# Side-chain changes in a minibinder against the DNA polymerase V autoproteolytic subunit

The surface covered by the binder is a patch of β-strands and flanking loops on the autoproteolytic subunit of translesion error-prone DNA polymerase V from Gammaproteobacteria. It combines an exposed strand edge, aromatic and aliphatic side chains, and a polar rim.

Target sequence: MARGGARTGAGRPKGEETKVMRIPVGKVRDVMAVIESESYEIPLYSCKIQAGIPAPADDYIEGIVNLNSLLIPRPKQTFLVRATGDSMIDVGIFNDDTLIVDSSIPPKHGKIVIAALNGELTVKRLSIQADGKTYLLPENPQFNPIPVTPECDLHIWGVVINCIRKLG

Starting binder, 77 residues: MSRRKAVIQAFTLVFRLWAAARARGEDGDDDDEWVRLKLKDDNGMEVTMVAPASIIRKAIDETKNPEKKAYLRSLLQ

All structures and effects on binding described here are computed, and none is measured. In the starting model, the binder's first helix lies across target L121, H155 and W157, while its second strand pairs with target L80 and R82. Each candidate is made from, and compared with, the current lead, initially the starting binder. Changes always refer to binder residues.

## Candidate 1: D41M

D41M, in the first strand, is predicted to be severely damaging. The aspartate rests against target L121, whereas the methionine variant cannot be placed reliably on the target. Although methionine seems a natural partner for leucine, the short polar side chain may help shape the adjoining turn.

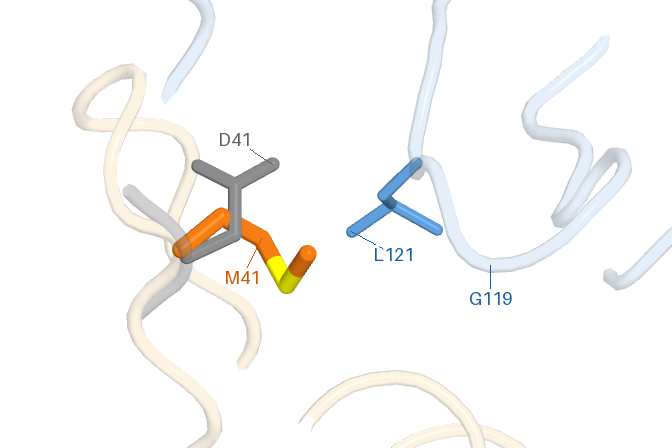
D41M beside target G119 and L121, with the old side chain gray, the new one orange and target residues blue. The close-ups each come from a single predicted structure, whose polar contacts are dashed; the description keeps to bonds found in a majority of the models.

## Candidate 2: G44Y

With G44Y, the modelled interface deteriorates sharply. The glycine, at the start of the second strand, only grazes target R82 and T84, and tyrosine leaves the binding geometry uncertain. The position may need backbone angles accessible mainly to glycine, or lack room for a ring.

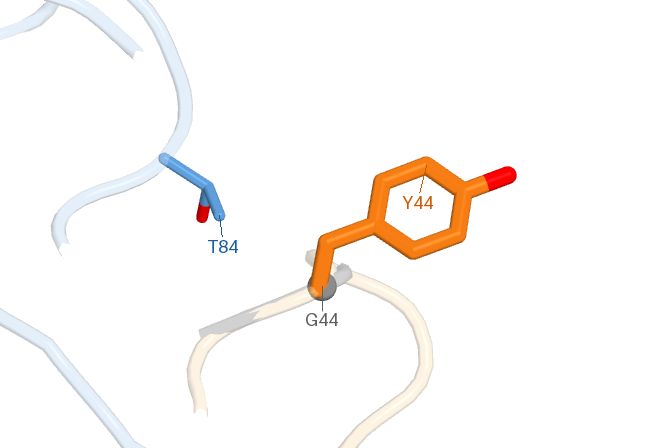
G44Y near target T84.

## Candidate 3: E46L

E46L is computed to be strongly unfavorable. This second-strand glutamate shares a backbone hydrogen bond with target R82 and lies against it. Leucine yields no dependable complex, possibly because it removes a negative charge beside the arginine.

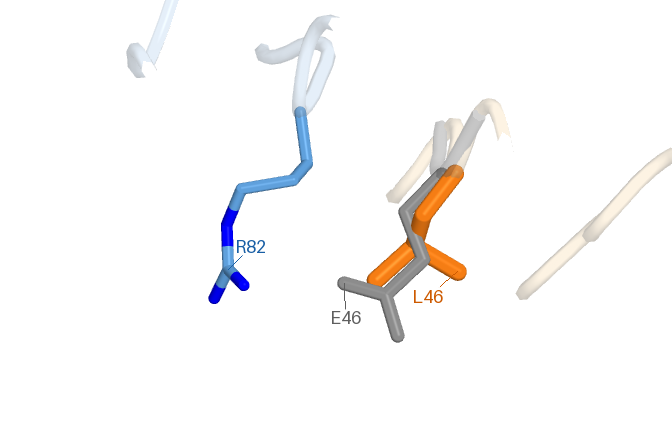
E46L next to target R82.

## Candidate 4: L17A and R36P

L17A and R36P together are predicted to be advantageous, and this candidate becomes the current lead. Neither position, in the first helix and first strand respectively, touches the target consistently before or after. Elsewhere, binder I8 gains contact with target W157, binder W18 with target K76, and binder R22 with target S104. Binder T12 stops packing against target W157, and binder M45 against target V123. The binder may settle slightly differently, but the contributions of the two changes cannot be separated.

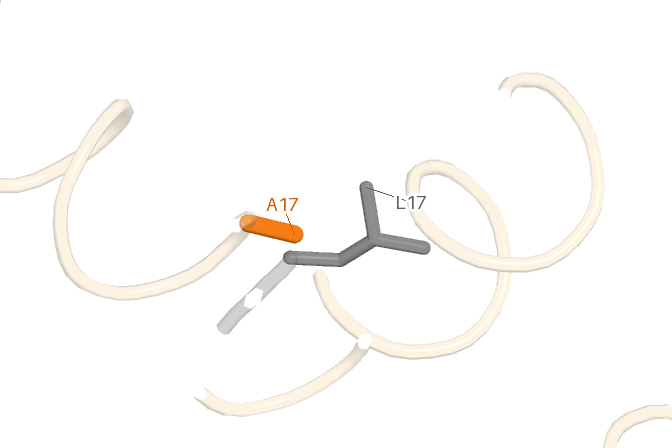
L17A, with no target residue near enough to be drawn.

## Candidate 5: E46V

E46V is inferior to the current lead by the score. Valine keeps both the backbone hydrogen bond and the packing with target R82, so the contacts alone do not explain the decline. Valine generally suits strands, but, like leucine, it cannot offer the arginine a complementary charge.

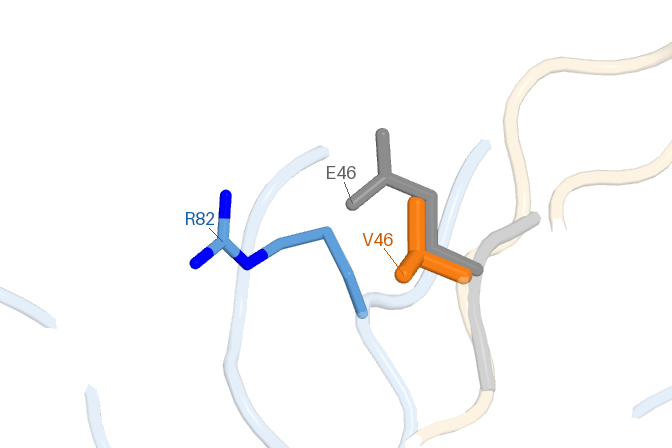
E46V next to target R82.

## Candidate 6: K5Q and F11H

Combining K5Q and F11H in the first helix is predicted to be highly damaging. In the current lead, K5 touches target G119 and F11 lies against target W157, but the variant has no trustworthy placement. A more polar ring could weaken the aromatic packing, although loss of the lysine may matter as well.

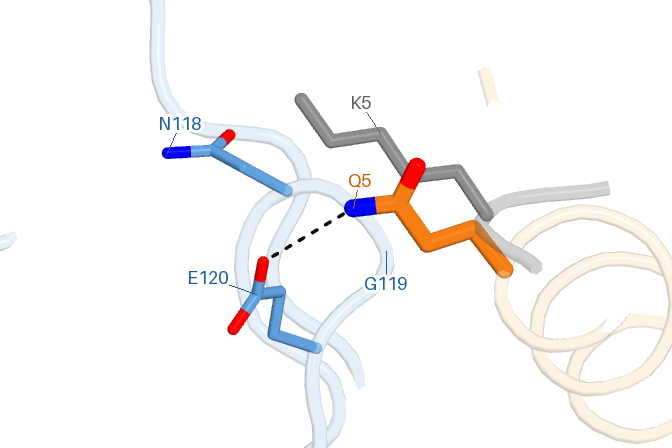
K5Q near target N118, G119 and E120.

## Candidate 7: L39F

L39F is predicted to be tolerated, with essentially no change, and is not carried forward. In the current lead this first-strand leucine contacts target W157, while phenylalanine contacts target L121 instead. One hydrophobic contact appears to substitute for another.

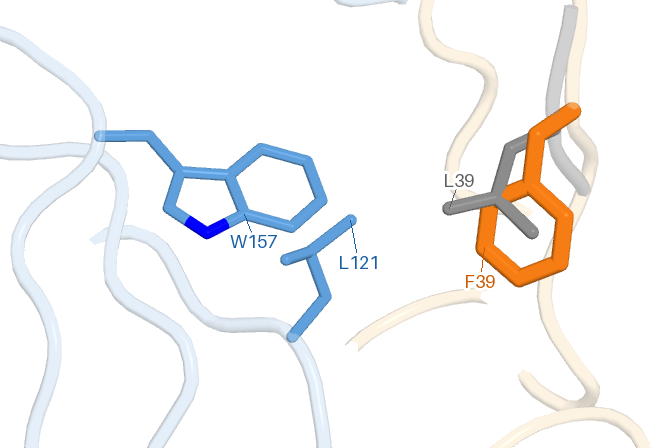
L39F with target L121 and W157.

## Candidate 8: F15V

The modelled interface deteriorates with F15V. From the first helix, phenylalanine reaches target F79, S103 and W157, of which valine retains only W157. Binder M45 regains target V123, but the smaller side chain probably leaves the space beside target F79 underfilled.

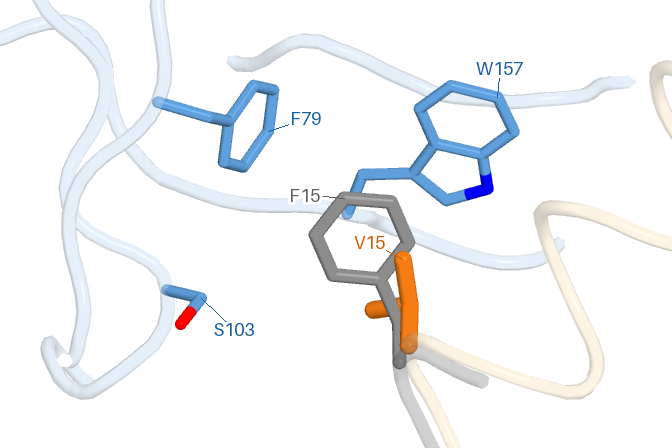
F15V facing target F79, S103 and W157.

## Candidate 9: M45V

M45V is far inferior by the score. The second-strand methionine lies against target V81, L121 and T122, and with valine no convincing arrangement of the complex emerges. A short, branched side chain presumably cannot reach across this largely hydrophobic site.

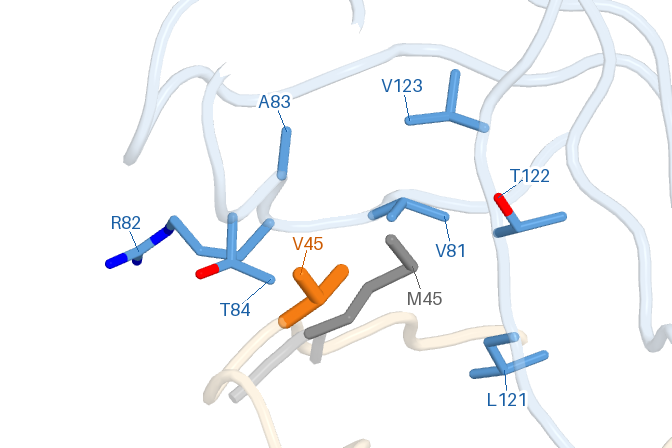
M45V, with the variant laid onto the earlier design's pose, among target V81, R82, A83, T84, L121, T122 and V123.

## Candidate 10: D31T

D31T is computed to be unfavorable. Neither aspartate nor threonine at this position in the acidic loop makes a persistent contact with the target, so direct interactions offer no explanation. An effect on loop shape or overall charge is possible.

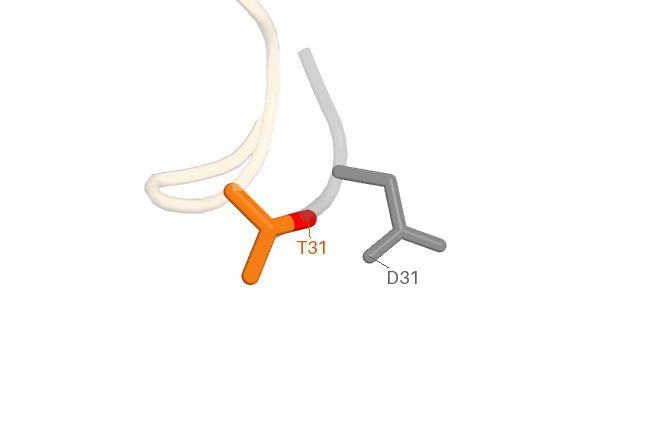
D31T, with the old binder laid onto the new pose and no target residue within drawing range.

## Candidate 11: F15W

F15W causes a large deterioration of the modelled interface. Tryptophan keeps the contacts with target F79, S103 and W157 and adds a hydrogen bond to the W157 backbone, while binder M49 also reaches that residue. Farther along the helix, however, binder W18 loses target K76 and binder R22 loses target S104. The larger ring may displace the helix. Together with F15V, this suggests a site closely matched to phenylalanine.

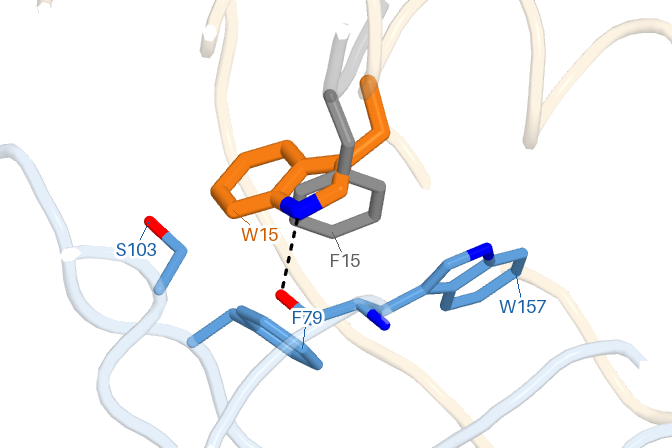
F15W facing target F79, S103 and W157.

## Candidate 12: W18H

W18H is predicted to be markedly damaging. This first-helix tryptophan rests against target K76, which histidine scarcely reaches. A broad indole ring is well suited to a lysine's aliphatic chain and positive charge, and the smaller imidazole probably provides too little of that surface.

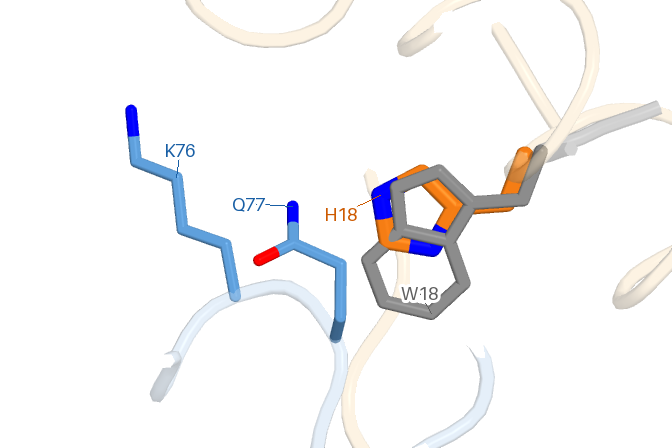
W18H near target K76 and Q77.

## Candidate 13: M45F and E46Q

The second-strand pair M45F and E46Q is computed to be very unfavorable. The original residues engage target V81, L121 and T122, and target R82, respectively, whereas the variant's position on the target is unresolved. A rigid ring may fit poorly where methionine can bend, and glutamine lacks glutamate's charge. Either change, or both, could be responsible.

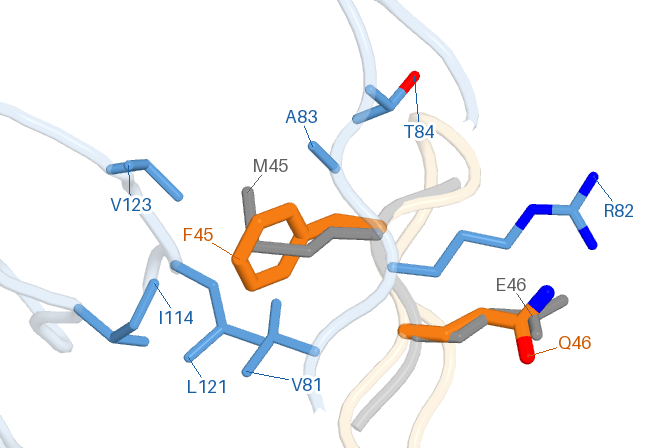
M45F and E46Q with target V81, R82, A83, T84, I114, L121 and V123.

## Candidate 14: T48W

With T48W the modelled interface improves, and the change joins L17A and R36P in the current lead. Threonine at this second-strand position contributes only a backbone hydrogen bond to target L80. Tryptophan keeps that bond and also packs against target L80 and R82, plausibly covering the leucine and the flank of the arginine.

Binder M45 recovers target V123. Binder D30 gains a backbone hydrogen bond to target R29, although it also approaches the like-charged D30 of the target.

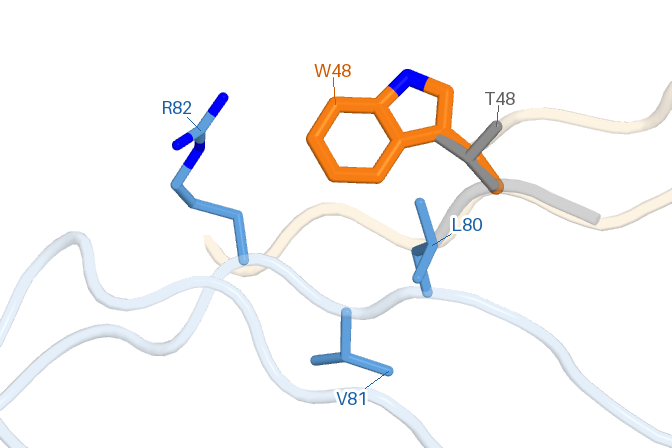
T48W alongside target L80, V81 and R82.

## Candidate 15: D30F and V47A

D30F with V47A is greatly inferior to the current lead by the score. In the loop, phenylalanine removes the like-charge pairing with target D30 but also loses the bond to target R29. In the second strand, valine contacts target F79, V81 and W157, while alanine keeps only W157.

Binder I8 loses target L121, binder R22 switches its hydrogen bond from target Q77 to S103, and binder T12 and W48 gain packing on target W157 and V81, respectively. A cavity at position 47 is a plausible cause of the decline, but neither change is tested alone.

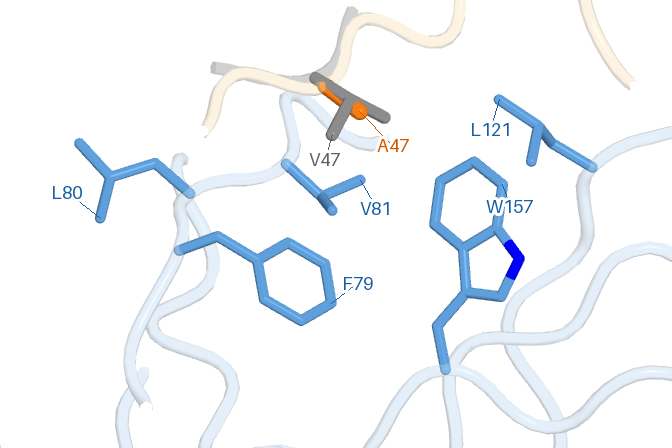
V47A with target F79, L80, V81, L121 and W157.

## Candidate 16: L37F

L37F is predicted to be damaging. Neither side chain at this first-strand position holds a contact with the target. Nevertheless, binder W48 no longer packs against target L80 and R82, and the two chains' D30 residues separate. The added bulk may disturb the binder's sheet and, through it, the placement of W48.

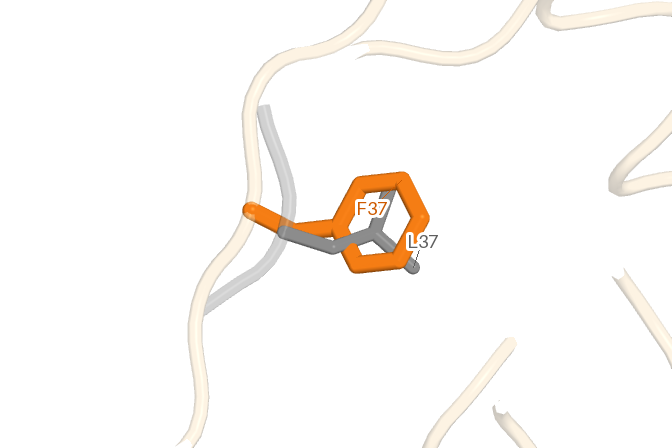
L37F, with no target residue close enough to show.

## The final design

The best design overall is candidate 14, which carries L17A, R36P and T48W and is far superior to the starting binder by the score. Its interface is predicted with confidence.

Final sequence: MSRRKAVIQAFTLVFRAWAAARARGEDGDDDDEWVPLKLKDDNGMEVWMVAPASIIRKAIDETKNPEKKAYLRSLLQ

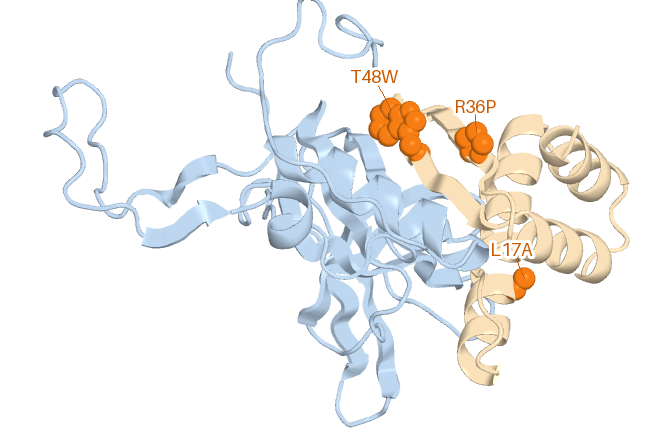
The whole final complex, with the target pale blue, the binder pale orange and side chains that differ from the start as orange spheres.

## What the predictions favor on this target

The predictions favor a binder strand that pairs with the target backbone at L80 and R82 and presents closely fitted side chains. Binder M45 supplies a long, flexible hydrophobic group for target V81, L121 and V123, and V47 a compact one for target F79, V81 and W157. On the strand's other face, an acidic residue at binder position 46 suits target R82, and tryptophan at 48 covers target L80 and R82. At the preceding turn, binder D41 and G44 are preferred to the larger replacements tried.

Along the helix, the models favor phenylalanine at binder position 15 against target F79 and W157, and tryptophan at 18 against target K76. Binder I8 and F11 also pack around target W157, and R22 hydrogen-bonds to the polar rim, though their separate contributions are untested. Binder position 39 accepts leucine or phenylalanine.

The predictions argue against shortening M45 or W18, moving to a smaller or larger side chain at F15, and trading E46 for a hydrophobic residue. Positions without direct target contact also need care, since D31T and L37F are both computed to be unfavorable.